Notebook on a minibinder for a Nostocales translational repressor toxin

The target is the cytotoxic translational repressor of a toxin-antitoxin stability system from Nostocales, a group of cyanobacteria; the sequence used may be one domain of it. The binder is a minibinder of 94 residues. Every structure here is a computed model, and every verdict on binding reflects how good the predicted interface looks, with no experiment behind it.

Target sequence: MSYQVQVLSTAVQQIERLNSQVQQQVMKKLEDLASNPIPEGARNLAVGENLYLVVINEYRIVYHIQEQDLLITVTKVAHSQDY

Starting binder sequence: MRVYKITEEEKELYREIGREVIEEARRKGYRPPSEEEVERELRETGEELKRAGYSPKEIQVILTINLYVLMGVDPEEAAREIARILSELRARAR

Here is the predicted structure of the unmutated complex.
Amino acid sequence: MSYQVQVLSTAVQQIERLNSQVQQQVMKKLEDLASNPIPEGARNLAVGENLYLVVINEYRIVYHIQEQDLLITVTKVAHSQDY
Amino acid sequence: MRVYKITEEEKELYREIGREVIEEARRKGYRPPSEEEVERELRETGEELKRAGYSPKEIQVILTINLYVLMGVDPEEAAREIARILSELRARAR
């Protein structure tokens, strides 16, 4: 069973600012989410329903899962910072 | 194709939340997002989420997380702050 992954326009802009190697890592991760939407290490964000976080090196991907529609919506790609 | 537009009421609510986020950023010493960045997030992301069937409440949460993430705040920390802010706003509305 495979999810459709859509990427919000602001998240696309964030990906486009990454160097090409990181962009490829992010795109690969998004492909993997289509087959496995909650991979090992994914974290549920406790403020909304079905919002998740995955980490790639120094970058984080925030996404939402609509199980009924088999749809993942990537809402943000962000630089990981120590706060 | 008809483009869904965010209502004036929705815009005002998101701007209020945006101002809360900006004030918190100033207190903590983070660089706040510009008003243009807040407006673009509201317009572009909000409209995409509305077309995808998200409720106004879900849109509020997602947009607010995105603003915190734009500031470089850890998304998990942002989620906890958003829950606090929304709870306070609902309590004051009563």

The site on the target is mostly strand and loop. Leu45, Leu51, Leu53 and Val62 form its greasy part. Around them sit the basic residues Arg43, Arg60 and Lys76, the acidic Glu49, and a polar edge made by Gln6, Ser9, Thr10, His64, Thr73 and Thr75, with Leu8 close by.

The starting binder meets this site with three helices. On helix 2, Glu41 forms a salt bridge with target Lys76, Thr45 hydrogen-bonds to Thr10, Glu48 bonds to the backbone of Ser9, and Leu49 lies against Leu8. Tyr54, in the loop that follows, reaches His64 and Thr73. On helix 3, Val61, Ile62 and Ile65 cover the greasy part, while Asn66 bonds to the backbone of Thr75. On helix 4, Pro75 rests on Leu53 and Glu76 pairs with Arg43. This design is the first baseline.

The first candidate carries M71Q, near the end of binder helix 3. Met71 has no lasting contact with the target. M71Q binding outlook: likely neutral, so the baseline stays as it is. Gln71 makes no lasting contact either. Small gains appear elsewhere, with binder Val61 touching Glu49 and Asn66 bonding to Thr75. The likely reason for the flat result is that the side chain sits outside the interface.

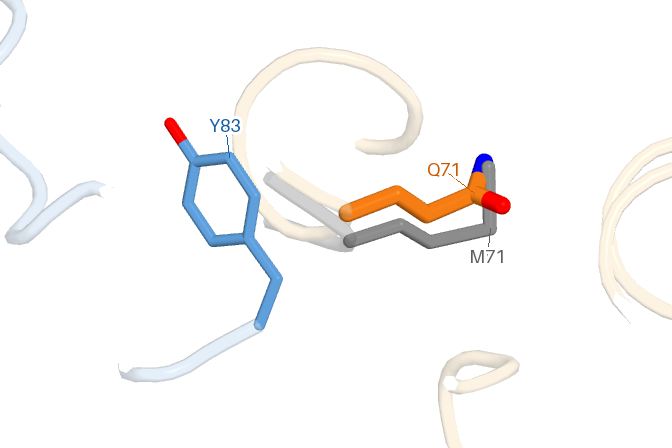
Close-up of M71Q near target Tyr83, with the old side chain in gray, the new one in orange and the target's residue in blue. These views use one predicted model apiece and draw its polar contacts as dashes; the text follows the consensus of the predictions, so the two can differ.

The next candidate carries E58K, at the start of binder helix 3. Glu58 has no steady partner on the target, though the acidic Glu49 is nearby. For binding to the target, E58K is predicted to be beneficial, and it joins the baseline. Lys58 now forms a salt bridge with Glu49, hydrogen-bonds to that residue's backbone and lies against His64. The likely reason is charge: a basic side chain suits an acidic neighbor, where another acid would be repelled.

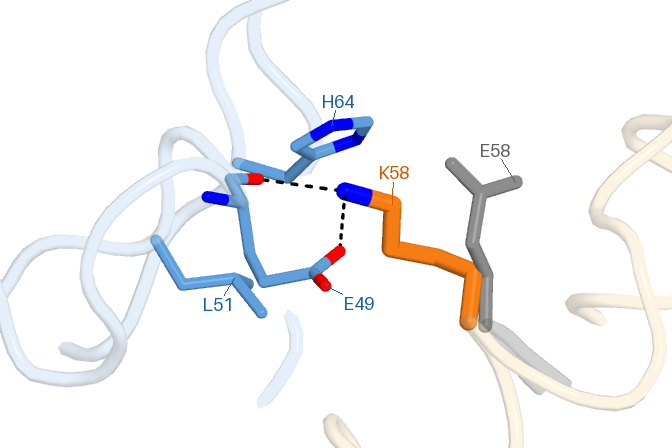
Close-up of E58K with target residues Glu49, Leu51 and His64.

R31Y/K58R/L70T/R90I comes next. In the baseline, Arg31 is free of the target, Lys58 holds Glu49 and His64, Leu70 grazes Lys76, and Arg90 grazes Glu49. Seemingly, the R31Y/K58R/L70T/R90I variant's predicted affinity for the target is the same as the baseline's, and none of the four changes is kept. Arg58 repeats the contacts of Lys58. Tyr31 and Thr70 make only glancing contacts, and Ile90 makes none. Val61 loses Glu49, and the backbone of binder Gly72 loses its bond to Arg60. Arginine probably serves at position 58 because it keeps the positive charge, though the other changes could be masking a small effect.

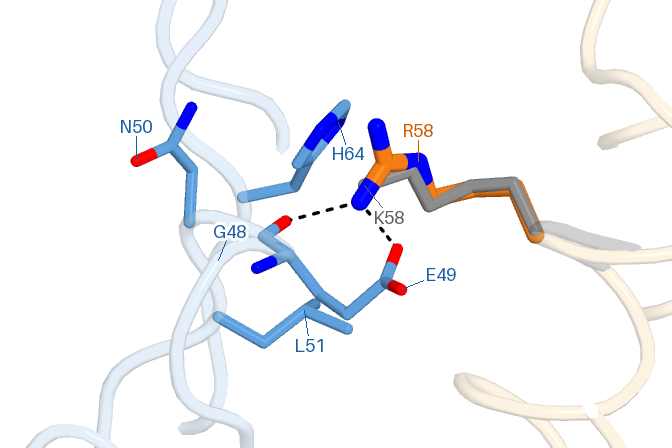
Close-up of K58R with target residues Gly48, Glu49, Asn50, Leu51 and His64.

A52R is tried on its own, near the end of binder helix 2. Ala52 does not reach the target. With A52R, the predicted affinity of the binder for the target rises, and the change is carried forward. Arg52 hydrogen-bonds to Gln6 and lies along Leu8. A long side chain with a polar end can probably span a gap that alanine's single methyl group leaves open.

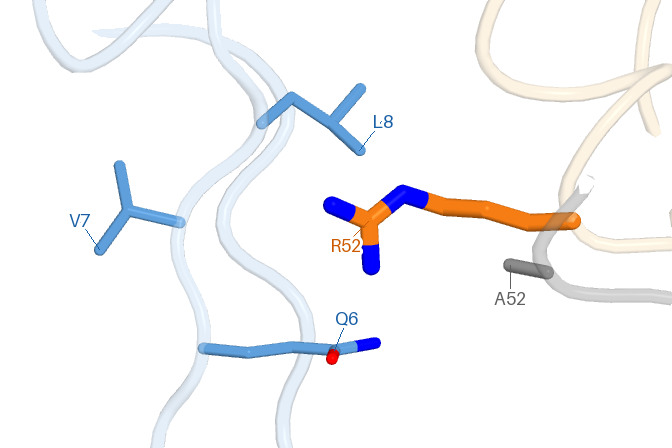
Close-up of A52R with target residues Gln6, Val7 and Leu8.

E44S is also on binder helix 2, where Glu44 rests against target Thr10. E44S binding outlook: likely neutral, and Glu44 stays in the baseline. Ser44 merely grazes Thr10, as expected of a shorter side chain. The contact it gives up seems to carry little weight in the prediction.

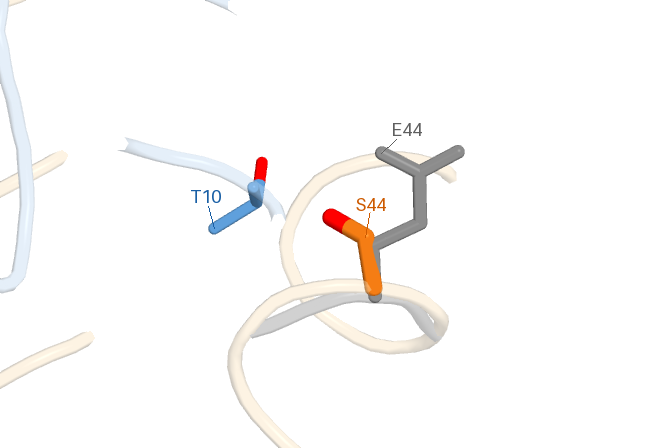
Close-up of E44S with target residue Thr10.

P75R changes the start of binder helix 4, where Pro75 covers Leu53 and touches Arg43. For binding to the target, P75R is predicted to be strongly detrimental, and proline stays. The model no longer places the binder dependably, so there are no new contacts to read. One likely problem is charge, since the change sets an arginine beside the target's own Arg43 and over a greasy leucine.

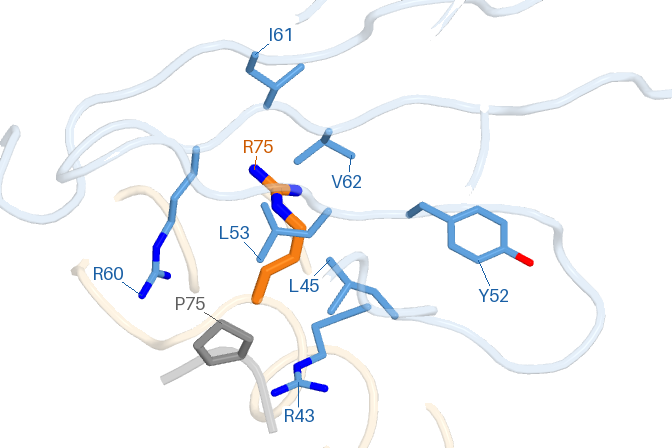
Close-up of P75R, laid onto the earlier design's pose, with target residues Arg43, Leu45, Tyr52, Leu53, Arg60, Ile61 and Val62.

E44D/E48R/I65T/A79K makes four changes at contact positions. Glu44 rests on Thr10. Glu48 touches Leu8 and Ser9 and hydrogen-bonds to Ser9, through both its side chain and its backbone. Ile65 fills the space between Leu45, Leu51 and Val62, and Ala79 sits on Leu45. Seemingly, the E44D/E48R/I65T/A79K variant's affinity for the target is far lower than the baseline's in the prediction, and all four are dropped. Again the model gives no trustworthy placement. Putting polar or charged groups against Leu45 is a plausible cause, but the blame cannot be divided among the four.

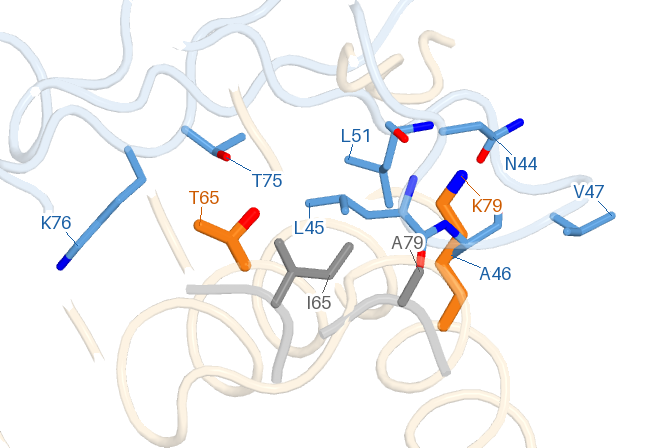
Close-up of I65T and A79K, laid onto the earlier design's pose, with target residues Asn44, Leu45, Ala46, Val47, Leu51, Thr75 and Lys76.

P75Y returns to the start of helix 4, where Pro75 still covers Leu53 and touches Arg43. With P75Y, the predicted affinity of the binder for the target falls, and proline stays. Tyr75 keeps both contacts and adds a hydrogen bond to Arg43, yet binder Ala79 loses Leu45. The larger ring may crowd this end of the helix, but the contacts explain the drop only in part.

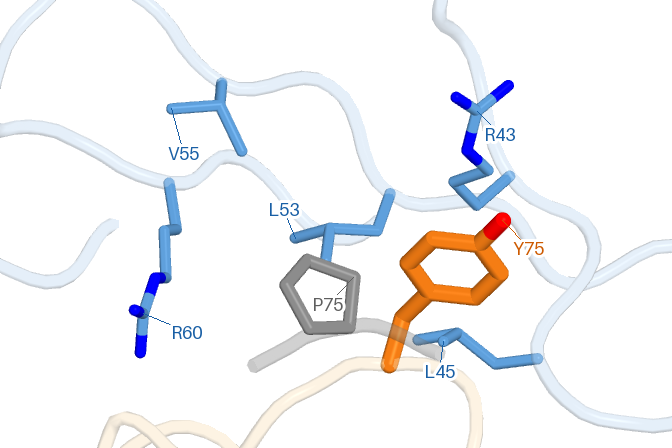
Close-up of P75Y with target residues Arg43, Leu45, Leu53, Val55 and Arg60.

N66L falls on binder helix 3, where Asn66 hydrogen-bonds to the backbone of target Thr75 and lies against Lys76. N66L binding outlook: likely strongly negative, and asparagine stays. The binder has no reliable position in this model, so its contacts cannot be compared. The probable reason is polarity, because leucine's side chain cannot form the hydrogen bond that asparagine makes.

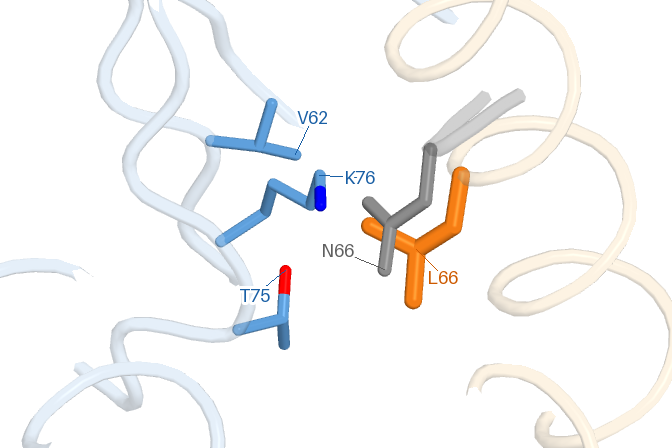
Close-up of N66L with target residues Val62, Thr75 and Lys76.

R31M/R52F/I65W/N66E is another joint candidate. Arg31 has no steady contact, Arg52 bonds to Gln6 and covers Leu8, Ile65 sits among Leu45, Leu51 and Val62, and Asn66 holds the backbone of Thr75 and touches Lys76. For binding to the target, R31M/R52F/I65W/N66E is predicted to be strongly detrimental, and the baseline stands. Met31 still touches nothing. Phe52 covers Gln6, Leu8 and Thr73 but has no hydrogen bond, Trp65 keeps only Leu45, and Glu66 touches Thr75 and Lys76 without the old bond. Elsewhere, Val61 leaves Leu51, and the backbones of Gly72 and Val73 let go of Arg60. Tryptophan may be too big for the space isoleucine fills, though no single change can be held responsible.

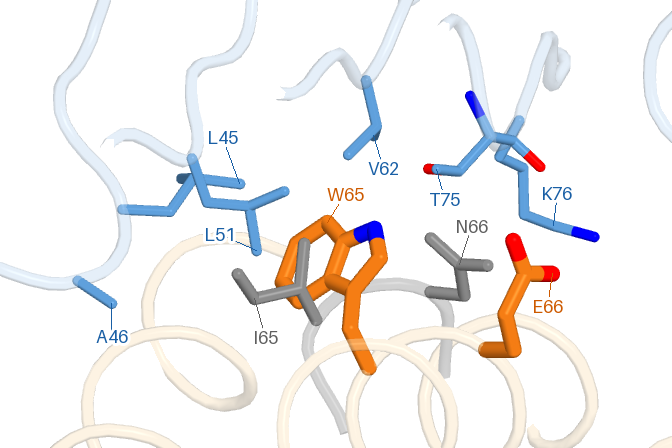
Close-up of I65W and N66E with target residues Leu45, Ala46, Leu51, Val62, Thr75 and Lys76.

E37K/N66E/E76N/I82Y tests glutamate at position 66 in other company. Glu37 is free of the target, Asn66 has the contacts just described, Glu76 pairs with Arg43, and Ile82 grazes Leu45. Seemingly, the E37K/N66E/E76N/I82Y variant's predicted affinity for the target is lower than the baseline's, and nothing is kept. Lys37 gains a bond to the backbone of Asp82, and Glu66 bonds to Thr75 while touching Val62 and Lys76. Asn76 and Tyr82 have no steady contact. Val69 and Pro75 shift onto Leu45, and the Val69 backbone bonds to Arg60, but Val61, Ile62 and Ile65 lose Leu51, Thr75 and Val62 respectively. Losing the charge pair with Arg43 probably hurts, though the changes cannot be separated.

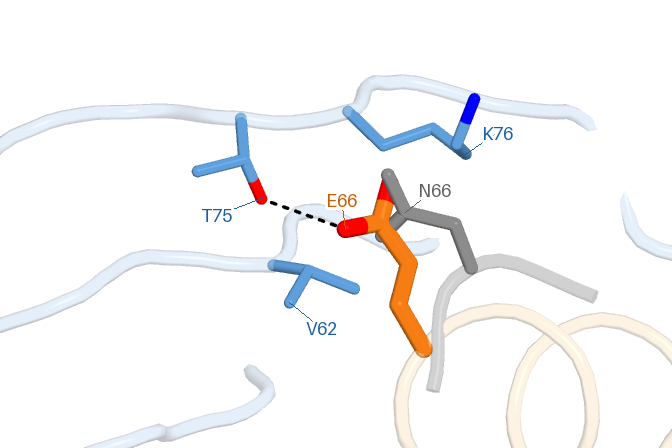
Close-up of N66E with target residues Val62, Thr75 and Lys76.

T45Q is on binder helix 2, where Thr45 hydrogen-bonds to target Thr10. With T45Q, the predicted affinity of the binder for the target falls, and threonine stays. Gln45 keeps the bond and lies more fully on Thr10, while the backbone of Gly72 loses Arg60. The extra length may fit poorly, but the local contacts do not show why.

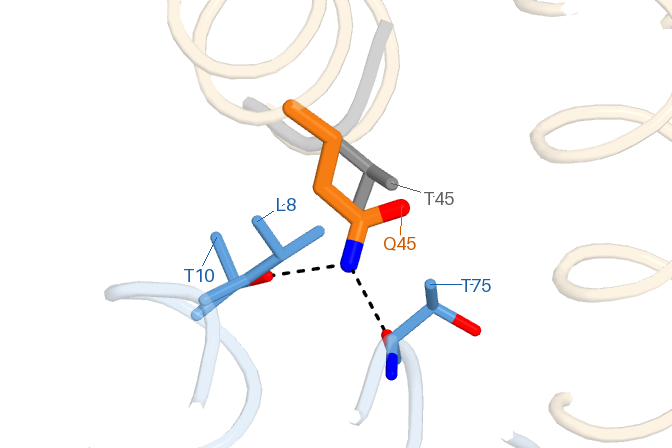
Close-up of T45Q with target residues Leu8, Thr10 and Thr75.

V61T is on binder helix 3, where Val61 lies against Glu49 and Leu51. V61T binding outlook: likely positive, and the change enters the baseline. Thr61 keeps both contacts and adds a hydrogen bond to Glu49. Ile82 now covers Leu45 and Arg90 pairs with Glu49, while Val69 and the Gly72 backbone lose Arg60 and Pro75 loses Leu53. Threonine is close to valine in size, so its hydroxyl probably adds a polar partner for Glu49 at little cost in packing.

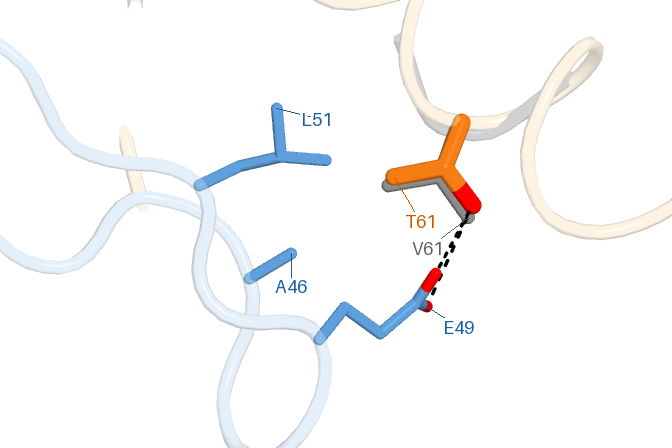
Close-up of V61T with target residues Ala46, Glu49 and Leu51.

Y4E/I6L/I17V/A79I combines three changes away from the interface with one inside it. Tyr4, Ile6 and Ile17 have no steady target contact, while Ala79 on helix 4 touches Leu45. For binding to the target, Y4E/I6L/I17V/A79I is predicted to be beneficial, and all four are carried forward. Glu4, Leu6 and Val17 remain clear of the target, and Ile79 still covers Leu45. Glu44 gains a bond to Thr10, Val69 returns to Arg60 and Pro75 to Leu53. In exchange, Glu48 loses its bond to the Ser9 side chain, Thr61 its bond to Glu49, and Leu70 its contact with Lys76. A larger greasy side chain over Leu45 may help, but the four were never separated.

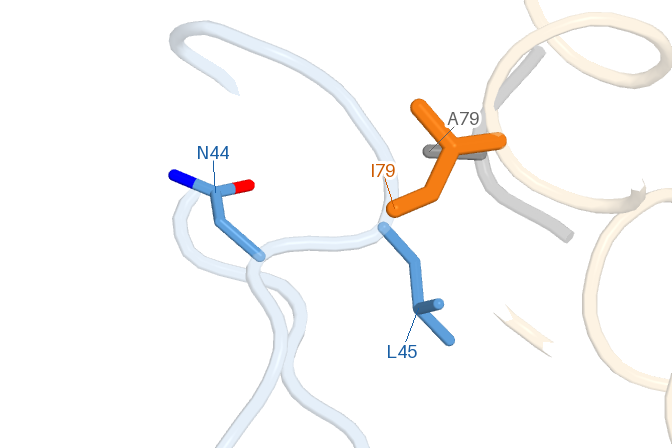
Close-up of A79I with target residues Asn44 and Leu45.

T45Y returns to helix 2, where Thr45 now only grazes Leu8, Thr10 and Thr75. Seemingly, the T45Y variant's predicted affinity for the target is lower than the baseline's, and threonine stays. Tyr45 lies firmly on all three and bonds to Gln14 and to the backbone of Thr75, but Asn66 loses its own bond to that backbone. The bulky ring probably disturbs a neighbor that was already well placed.

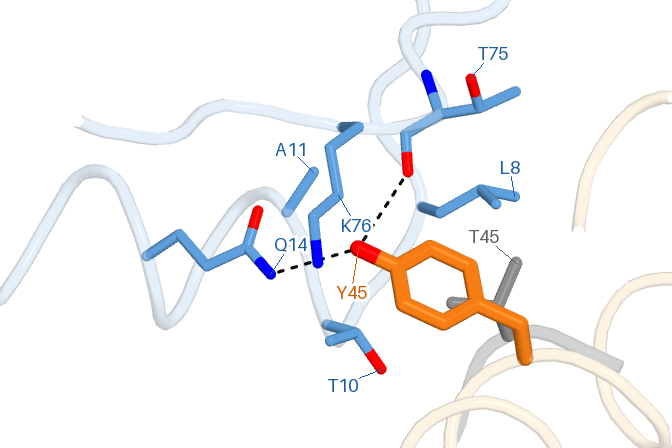
Close-up of T45Y with target residues Leu8, Thr10, Ala11, Gln14, Thr75 and Lys76.

I65T now stands alone, on helix 3, where Ile65 covers Leu45, Leu51 and Val62. With I65T, the predicted affinity of the binder for the target falls, and isoleucine stays. Thr65 keeps only Leu45, although Glu48 regains its bond to Ser9. The smaller, more polar side chain probably fills the greasy space less well.

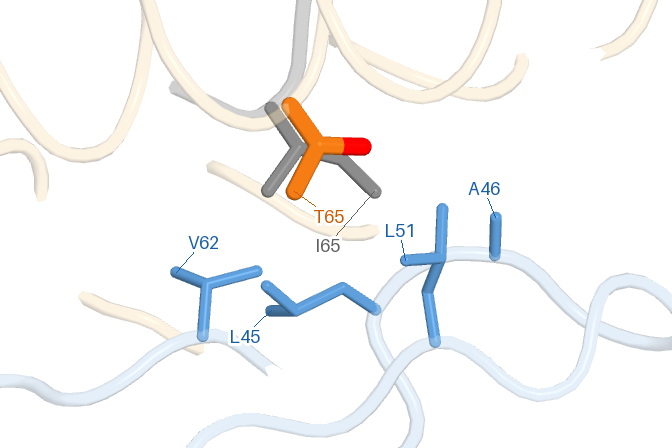
Close-up of I65T with target residues Leu45, Ala46, Leu51 and Val62.

T45N puts an amide at position 45, where Thr45 grazes Leu8, Thr10 and Thr75. T45N binding outlook: likely strongly negative, and the baseline is unchanged. Asn45 bonds to Thr10 and rests on it, Glu48 bonds to Ser9, and Tyr54 bonds to Thr73. Against that, Glu44 loses Thr10 and Ile65 loses Val62. These contacts do not account for so large a predicted drop.

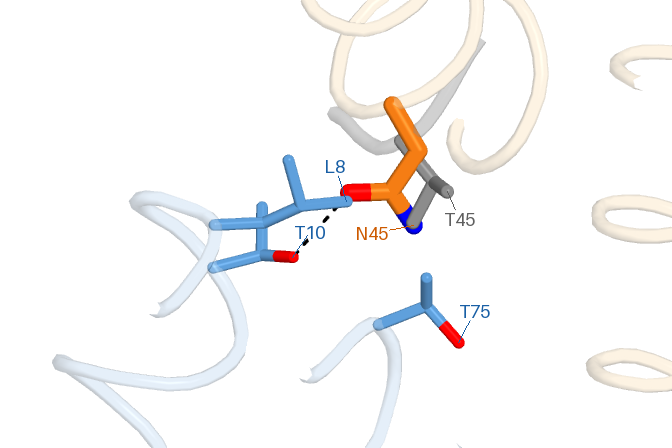
Close-up of T45N with target residues Leu8, Thr10 and Thr75.

The best design overall is therefore the baseline that holds E58K, A52R, V61T and Y4E/I6L/I17V/A79I. Its interface is predicted to be far better than that of the starting binder.

Final binder sequence: MRVEKLTEEEKELYREVGREVIEEARRKGYRPPSEEEVERELRETGEELKRRGYSPKKIQTILTINLYVLMGVDPEEAIREIARILSELRARAR

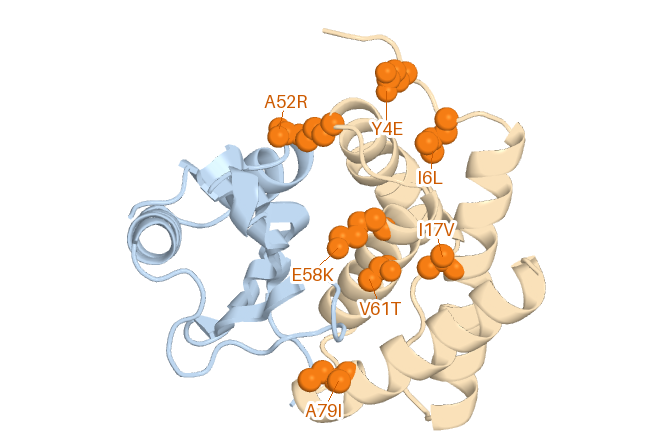
The whole final complex, with the target in pale blue, the binder in pale orange, and the side chains that differ from the start as orange spheres.

Taken together, the predictions favor a binder that fills the target's greasy center and answers the charges around it. Binder position 65 wants a greasy side chain of isoleucine's size over Leu45, Leu51 and Val62: threonine alone weakens the prediction, and tryptophan appears only in a joint candidate that fails badly. Ile62 supports the same patch but was never changed. Position 75 favors proline over Leu53, with arginine predicted much worse and tyrosine worse. Position 79 tolerates isoleucine over Leu45, though its own benefit is unproven.

Near target Glu49, the predictions favor a basic side chain at position 58, where lysine helps and arginine seems to serve as well, and threonine at 61. On helix 2, arginine at 52 reaches Gln6 and Leu8. Position 66 favors asparagine, which holds the backbone of Thr75; leucine is predicted much worse, and glutamate appears only in joint candidates that lose ground. Position 45 favors threonine over glutamine, tyrosine and asparagine, even though all three gain contacts, so added contacts alone are a poor guide there. Glu41 facing Lys76 and Glu76 facing Arg43 match charge with charge, but neither was tested alone. What to avoid, on these predictions, is positive charge beside Arg43, loss of greasy bulk at 65, and loss of the polar group at 66.